Side-chain replacements in an antibody Fv against a staphylococcal DUF1433 protein

The site on the DUF1433 domain-containing protein of Staphylococcus aureus posed a problem of mixed chemistry. A loop presented a nonpolar proline and methionine among acidic, basic and hydroxyl-bearing side chains, so a binder had to accommodate hydrocarbon and both signs of charge within one footprint. None of the binders described here was made or assayed, and all structures and effects on binding are computed.

Target sequence: MIILILILGGIFLKMKYDEKKYYDEQKERITIYMKYNVKGYKNISFANFKENPMDGYSISGYINNDKKLSFTAGIRSVDDFQFDTDISYTDELGRKFNKNPKSVSEIKKEQNTSNK

Starting antibody Fv: VH: EVQLQESGPSLVKPSQTLSLTCSVTGDSVTRYSWSWIRKFPGNKLEYMGYIDKYGDTDYHPSLKSRISITRDTSKNQYYLQLNSVTTEDTATYYCASLSKNVWGAGTTVTVSS VL: DIVLTQSPATLSVTPGDSVSLSCRASQSIHTKLHWYQQKSHESPRLLIKYARVPLSGIPSRFSGSGSGTDFTLSINSVETEDFGMYFCQQSDDWIYTFGGGTKLEIK

Co-folded model of the target and the binder:
Amino acid sequence: MIILILILGGIFLKMKYDEKKYYDEQKERITIYMKYNVKGYKNISFANFKENPMDGYSISGYINNDKKLSFTAGIRSVDDFQFDTDISYTDELGRKFNKNPKSVSEIKKEQNTSNK
Amino acid sequence: EVQLQESGPSLVKPSQTLSLTCSVTGDSVTRYSWSWIRKFPGNKLEYMGYIDKYGDTDYHPSLKSRISITRDTSKNQYYLQLNSVTTEDTATYYCASLSKNVWGAGTTVTVSS
Amino acid sequence: DIVLTQSPATLSVTPGDSVSLSCRASQSIHTKLHWYQQKSHESPRLLIKYARVPLSGIPSRFSGSGSGTDFTLSINSVETEDFGMYFCQQSDDWIYTFGGGTKLEIK
């Protein structure tokens, strides 16, 4: 009985570690997206991580220590549950985006091509 | 395999509270978000709201004053309460996990004197 | 609320015909439009998610297209099992909404 309880406890801790790792990976992808697509980008702050009823997750936050520059990033099954380009934002943040923003996949592909 | 089954009364009188149960099997009610959707006569579908895996809820604004979605983790069930019903609440009610693409069979509720 | 307008309301066809079902949104929903089929006495069944992505096991005669406000579900060579109701649903806002449906019926 005690051994089984310790095994179940170990499984639970591994699951929490994997969730944090996944969340941190998505934050990194959103950071790359903002850095490459937003004029005047300085820094990013993340707020909520939420599961969507239909699909995937949302991560909200803001940039440049300014809550008027807020966003919500969608992490969807069609993007293999990796943040790519699904994002909504305040009008004020929207005005700072480059004309044709690139997805994280496009940014990473360009970085790999440049490093040939 | 996740399966859902609605249960509750088929007839409710106006001004009463409609109470439905969704029994979840195959996984824990704490693992996903769980929705209530209804289909009116004439094939109109309405998304009523959901309870998330943490027990937090969001409701359609037109229903917010009279809807409640709750759960019981020990029974692996979640519930719909709709207060002050009128004949316009006559519909087939579905419980669903949209993320798992699993729907119950639906239960038809008639609101009539 | 985001309003989804489906047309036509009814589509009467002979098996083997190809058809297109329309869904129009009151504002841009990007590609966050999903298509359901509901046959008599069944619960809704998701066919296409995100405008264009069929679920596993959906026959290849079903396809979706569109973005922004105008979306189409296409069925190439309708089969007798395809008759029933078709609904679009948006997930651009958490207040999900459905279209009024298109009934696909035998001529």

The prefixes H: and L: mark the binder's heavy and light chains, and residues without a prefix belong to the target. Numbering is sequential along each chain and follows no antibody convention. In each round, replacements were made in the parent sequence, meaning the best design up to that point.

In the starting model, H:Ser33, H:Tyr50 and L:Tyr96 lay against Pro53, while H:Leu98, L:His34 and L:Tyr96 surrounded Met54. Salt bridges joined H:Asp58 to Lys50 and L:Lys32 to Asp86, and L:Tyr50 rested on Asp55, Arg76 and Val78.

Round 1 put proline in place of H:Ser35 and tryptophan in place of H:Leu98, and predicted affinity fell sharply. The serine had only grazed Pro53, whereas the leucine, in CDR-H3, had packed against Met54. The variant could not be placed reliably on the target. An oversized indole or a backbone distorted by proline could each have been responsible.

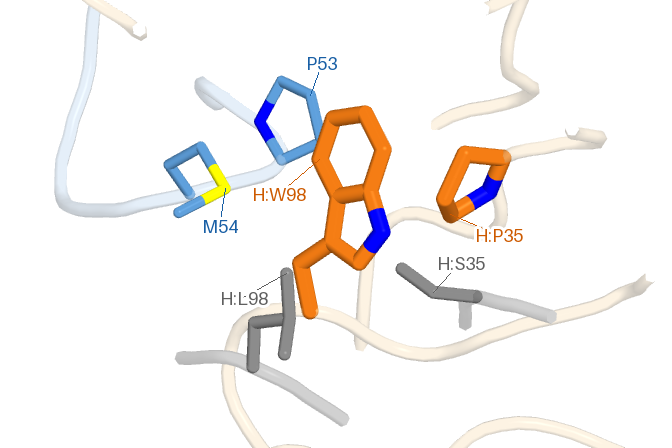
Tryptophan in place of H:Leu98 and proline in place of H:Ser35 near Pro53 and Met54, with old side chains gray, new ones orange and target residues blue. Only one of the repeated predictions is pictured each time, with dashes for its possible hydrogen bonds; some don't hold up in repeat predictions, and the text doesn't count them.

In round 2, proline in place of H:Leu98 was computed to be strongly unfavorable. Again no dependable binding geometry emerged. Proline lacks the reach of leucine and restricts the backbone, so it probably removed the contact with Met54 and may have reshaped the loop.

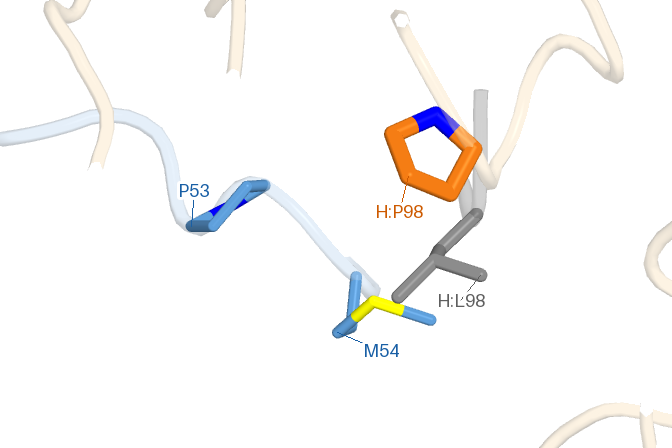
Proline in place of H:Leu98, shown with Pro53 and Met54.

Leucine in place of L:Trp94, in round 3, was predicted to be neutral. This CDR-L3 tryptophan had made no persistent contact, and the leucine settled against Asn52. Hydrogen bonds appeared elsewhere, including one from L:Lys32 to Ser88, but brought no net advantage, and the tryptophan was retained.

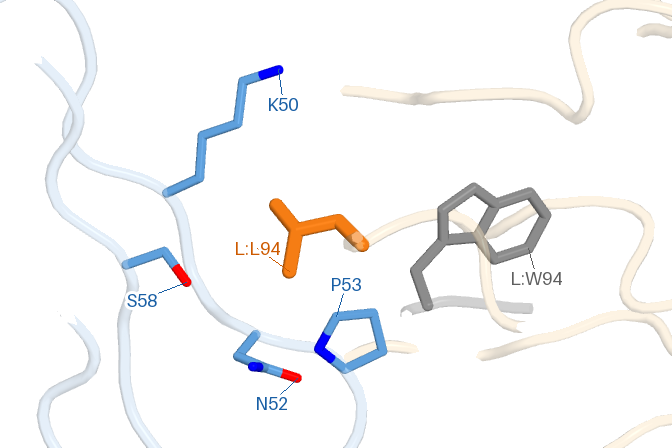
Leucine in place of L:Trp94, with Lys50, Asn52, Pro53 and Ser58.

Round 4 combined tyrosine in place of H:Leu98 with arginine in place of L:Tyr50, and the pair was predicted to be severely deleterious. It removed both the leucine against Met54 and the CDR-L2 tyrosine that had hydrogen-bonded to Asp55 and covered Arg76 and Val78. The resulting complex was too uncertain to interpret, and the loss could not be assigned to either replacement.

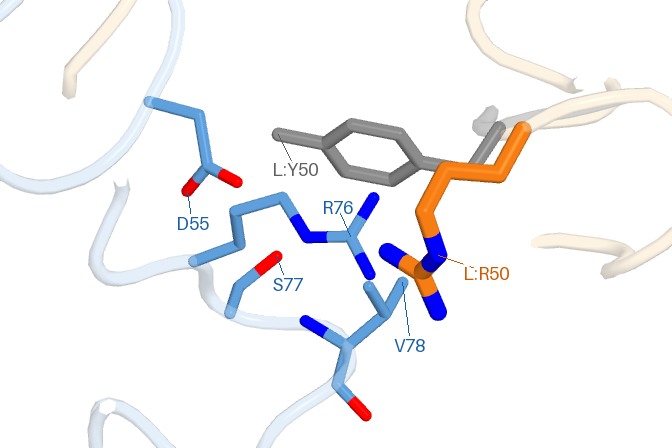
Arginine in place of L:Tyr50, overlaid on the earlier design's pose beside Asp55, Arg76, Ser77 and Val78.

With lysine in place of H:Leu98 in round 5, predicted affinity dropped steeply. No trustworthy placement of the binder was found. Lysine is long enough to reach Met54, but its charged tip would presumably be costly to bury against a nonpolar thioether. The starting design remained the parent sequence.

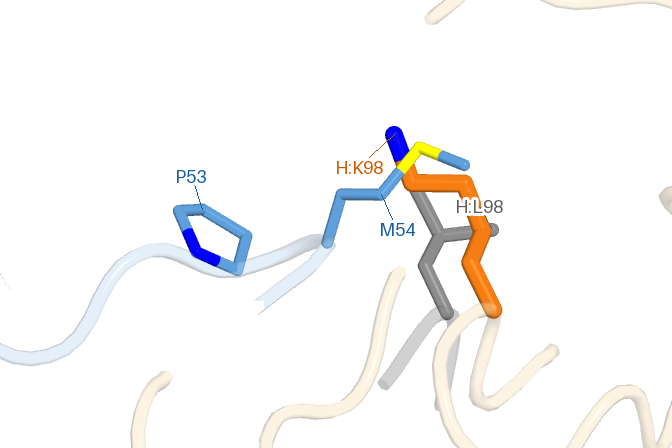
Lysine in place of H:Leu98, overlaid on the earlier design's pose beside Pro53 and Met54.

Round 6 introduced phenylalanine in place of L:His30, which was computed to be favorable. The CDR-L1 histidine had had no stable partner, but the phenyl ring lay against Thr85 and Asp86. Nearby, L:Thr31 gained a hydrogen bond to Arg76 and L:Asp92 one to Ser88. The larger, less polar ring probably covered the carbon atoms of this target loop better. The variant became the parent sequence.

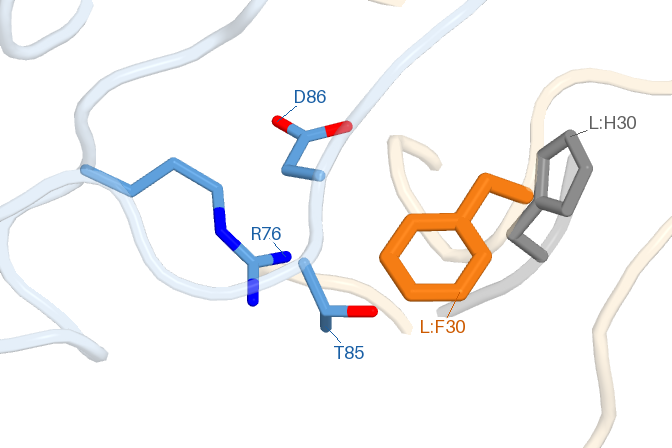
Phenylalanine in place of L:His30, with Arg76, Thr85 and Asp86.

In round 7, aspartate in place of L:Lys32 and methionine in place of L:Asp92 together raised predicted affinity. The lysine had paired with Asp86 and hydrogen-bonded to Ser88. The new aspartate formed a salt bridge with Arg76 instead, although it sat close to the like charge of Asp86. In CDR-L3, methionine exchanged a hydrogen bond to Ser88 for packing against that residue. Their separate contributions were unresolved, and both were carried forward.

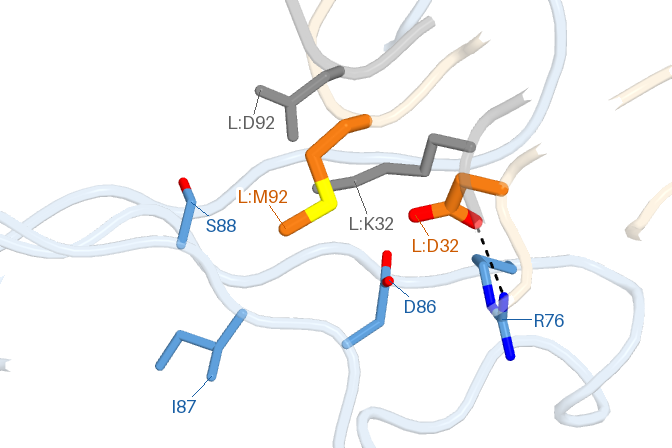
Aspartate in place of L:Lys32 and methionine in place of L:Asp92, with Arg76, Asp86, Ile87 and Ser88.

Methionine in place of H:Tyr50 and glutamate in place of L:Phe30, in round 8, were computed to be highly unfavorable. The methionine preserved the CDR-H2 contact with Pro53. The phenylalanine had rested on Asp86 and Ile87, which the glutamate scarcely reached. Lost ring packing and another carboxylate near Asp86 offered a plausible explanation, although the heavy-chain replacement may also have contributed.

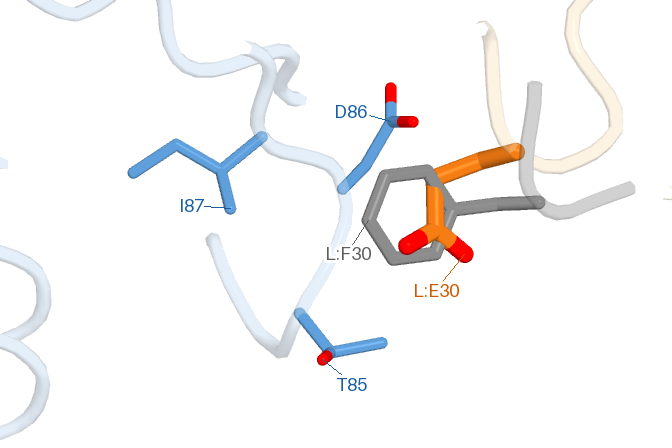
Glutamate in place of L:Phe30, with Thr85, Asp86 and Ile87.

Round 9 tested valine in place of L:Tyr50, and predicted affinity fell by a wide margin. Valine still touched Asp55 but lost the tyrosine's hydrogen bond to it, along with the packing against Arg76 and Val78. The bond from L:Thr31 to Arg76 also disappeared. A short, nonpolar side chain seemed ill suited to spanning this charged patch.

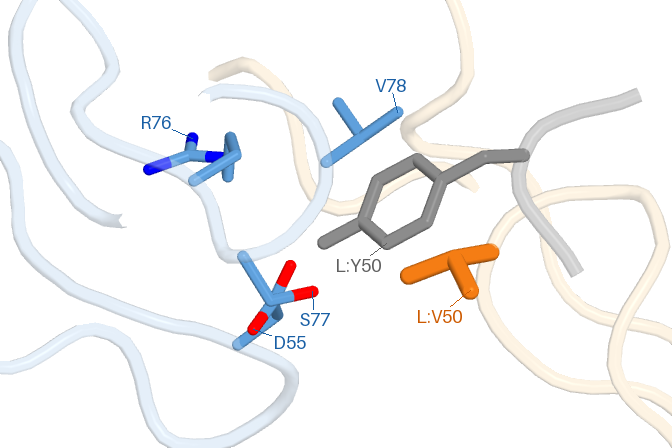
Valine in place of L:Tyr50, with Asp55, Arg76, Ser77 and Val78.

In round 10, asparagine in place of H:Tyr50 with serine in place of L:Asp32 was predicted to be deleterious. Asparagine stayed in contact with Pro53, while serine traded the salt bridge to Arg76 for a hydrogen bond to Asp86. Relief of the repulsion between the aspartates apparently did not make up for the loss of the ion pair, the tyrosine ring or both.

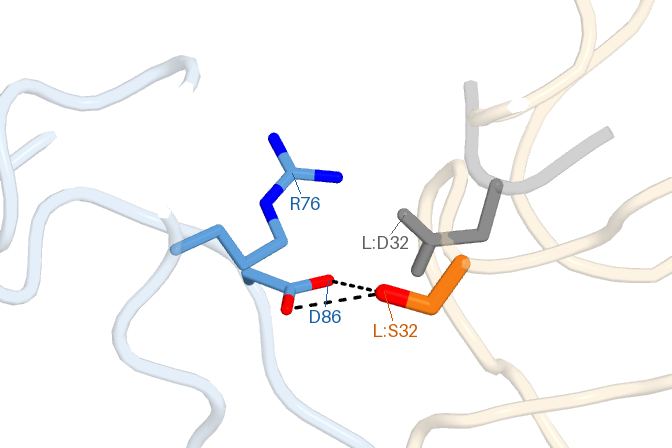
Serine in place of L:Asp32, with Arg76 and Asp86.

Alanine in place of L:Asp32, the only replacement in round 11, lowered predicted affinity. The methyl group made little contact with Arg76 or Asp86, and the salt bridge was gone, as was the hydrogen bond from L:Thr31 to Arg76. This suggested that the aspartate's attraction to Arg76 was worth more than its proximity to Asp86 cost.

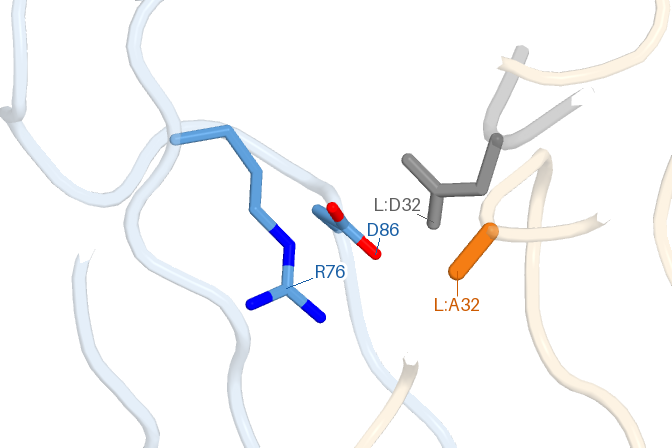
Alanine in place of L:Asp32, with Arg76 and Asp86.

Round 12 put tyrosine in place of both H:Asp58 and L:Thr31, a combination computed to be unfavorable. In CDR-H2, the salt bridge to Lys50 gave way to simple packing. L:Tyr31 lay against Val78 and Asp86 and hydrogen-bonded to Asp79, but gave up the threonine's bond to Arg76. The added aromatic surface may have been a poor exchange for polar interactions with these basic residues.

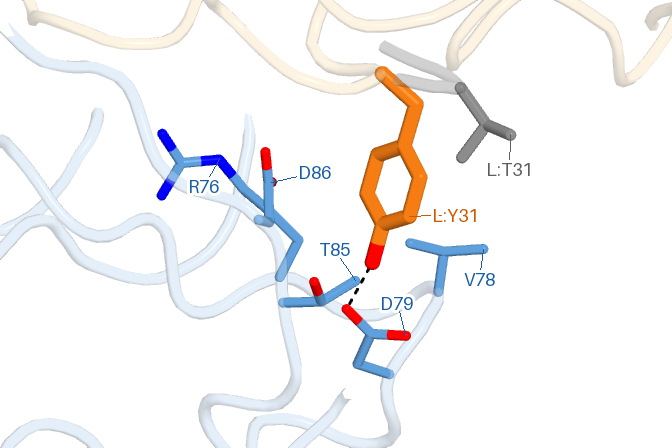
Tyrosine in place of L:Thr31, with Arg76, Val78, Asp79, Thr85 and Asp86.

With tryptophan in place of H:Tyr50 and methionine in place of L:Phe30 in round 13, predicted affinity fell. Tryptophan still met Pro53, and methionine kept the contacts with Asp86 and Ile87 while adding Thr85. Apart from a lost hydrogen bond between L:Thr31 and Arg76, the contacts did little to explain the decline.

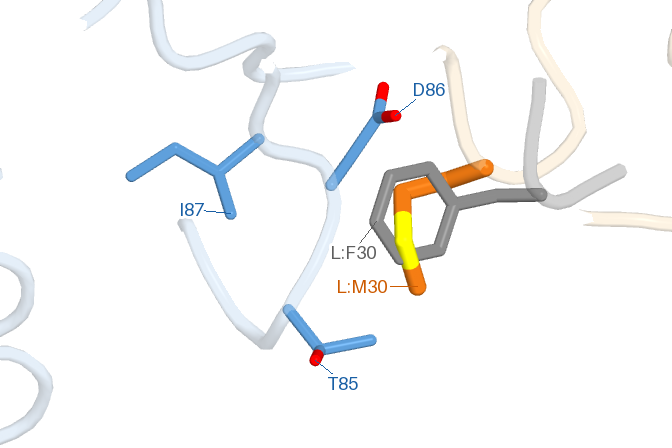
Methionine in place of L:Phe30, with Thr85, Asp86 and Ile87.

Round 14 paired tyrosine in place of L:His34 with valine in place of L:Tyr96 and left predicted affinity essentially unchanged. L:Tyr34 packed against Met54 as the histidine had. Valine only brushed Pro53 and lost both the packing against Met54 and the hydrogen bond to its backbone. The larger ring at one position may have offset the smaller side chain at the other. The round 7 design remained the parent sequence.

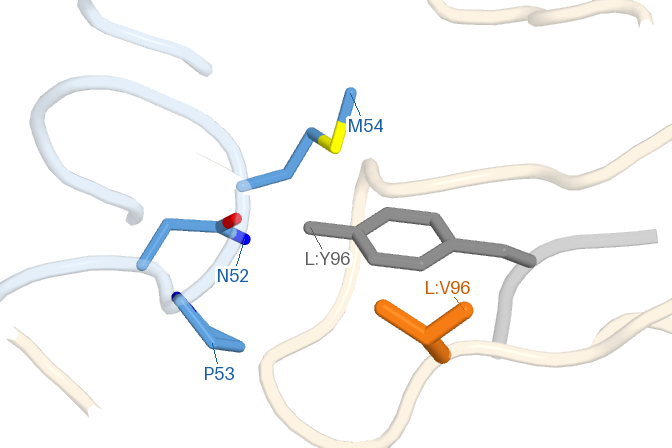
Valine in place of L:Tyr96, with Asn52, Pro53 and Met54.

In round 15, asparagine in place of H:Asp52 and arginine in place of L:Tyr50 were predicted to be beneficial. The binder shifted on the target. The CDR-H2 aspartate had made no lasting contact, whereas the neutral asparagine packed against and hydrogen-bonded to Glu51, as H:Tyr50 now did too. The arginine left the tyrosine's contacts with Asp55 and Val78 and formed a salt bridge with Asp86, despite lying near the positive Arg76.

Both replacements entered the parent sequence, and neither could be credited alone. The same arginine had been present in round 4, which suggested that the loss there arose from tyrosine in place of H:Leu98, or that the arginine depended on the replacements made since.

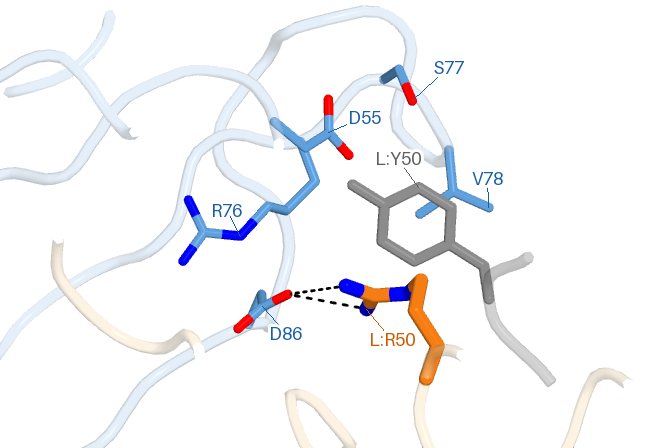
Arginine in place of L:Tyr50, with Asp55, Arg76, Val78 and Asp86.

Valine in place of L:Phe30 and glutamate in place of L:Ser91, in round 16, were computed to be strongly unfavorable. Valine touched Tyr89 rather than Thr85 and Asp86. The CDR-L3 glutamate formed a salt bridge with Arg76, but the serine's backbone-mediated hydrogen bonds to Asn52 and Arg76 were lost, along with heavy-chain packing against Glu51. The new ion pair evidently did not compensate.

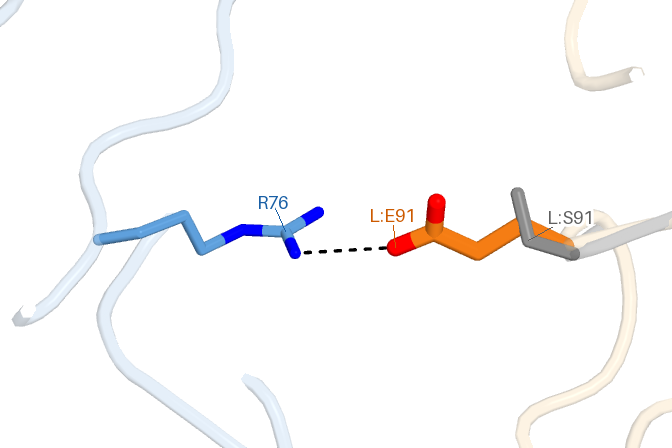
Glutamate in place of L:Ser91 beside Arg76, with the old binder overlaid on the new pose.

Round 17 placed glycine in place of H:Leu98 and histidine in place of L:Asp93, and predicted affinity fell greatly. Lacking a side chain, glycine hardly reached Pro53 or Met54. The CDR-L3 position was marginal with either residue, skimming Asn52 and Ser58 before and Thr72 and Ser88 afterward. Heavy-chain hydrogen bonds to Glu51 were also lost. Given the earlier rounds, removal of the leucine was the likelier cause.

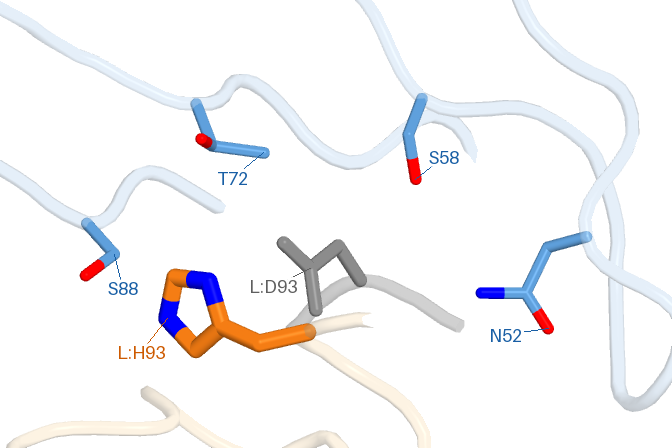
Histidine in place of L:Asp93, with Asn52, Ser58, Thr72 and Ser88.

In round 18, tyrosine in place of L:Ser91 was predicted to be deleterious. It kept the backbone-mediated hydrogen bonds to Asn52 and Arg76 and added packing against Met54. However, H:Tyr50 lost its hold on Glu51, and H:Asn52 no longer packed there. The bulky ring may have gained its local contact by easing the target away from the heavy chain.

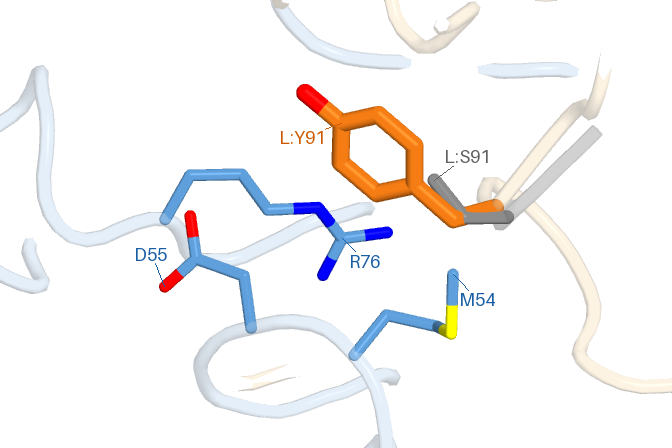
Tyrosine in place of L:Ser91, with Met54, Asp55 and Arg76.

The best design overall was that of round 15, which differed from the start by H:Asn52, L:Phe30, L:Asp32, L:Arg50 and L:Met92. Its predicted affinity was far higher than that of the starting Fv, and its interface was modelled with confidence.

Final sequence: VH: EVQLQESGPSLVKPSQTLSLTCSVTGDSVTRYSWSWIRKFPGNKLEYMGYINKYGDTDYHPSLKSRISITRDTSKNQYYLQLNSVTTEDTATYYCASLSKNVWGAGTTVTVSS VL: DIVLTQSPATLSVTPGDSVSLSCRASQSIFTDLHWYQQKSHESPRLLIKRARVPLSGIPSRFSGSGSGTDFTLSINSVETEDFGMYFCQQSMDWIYTFGGGTKLEIK

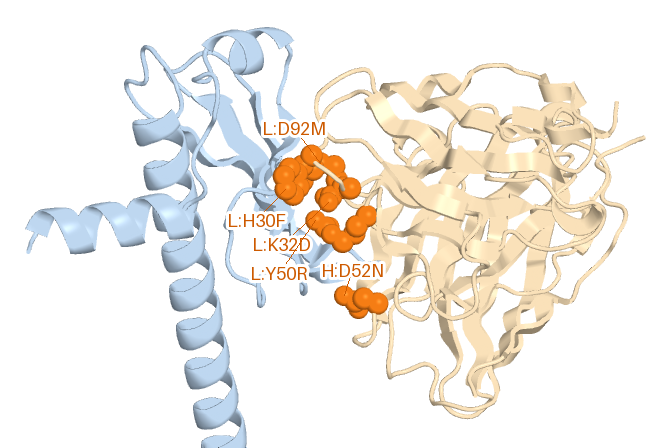
The whole final complex, with the target pale blue, the binder pale orange and the side chains that differ from the start as orange spheres.

Taken together, the predictions favored a binder that enclosed Pro53 and Met54 and matched the polar groups on either side. The clearest preference was for the medium-sized, aliphatic H:Leu98 against Met54. Proline and lysine were strongly unfavorable there on their own, as were pairs that included glycine, tyrosine or tryptophan. L:His34 and L:Tyr96 also lined this loop but tolerated a joint replacement. At Lys50 and Glu51, the favored arrangement was the acidic H:Asp58 with the neutral hydrogen-bonding side chains of H:Tyr50 and H:Asn52, although none of these was varied alone.

On the light chain, the predictions favored the aromatic L:Phe30 against Thr85 and Asp86, the carboxylate of L:Asp32 facing Arg76, and a long side chain with a polar end in CDR-L2, where L:Arg50 reached Asp86. The flexible, nonpolar L:Met92, introduced together with L:Asp32, covered Thr72, Ala73, Ile87 and Ser88. The models argued against shortening the CDR-L2 residue to valine, removing the acidic partners of Arg76 or Lys50, and enlarging L:Ser91, even where such changes created new contacts.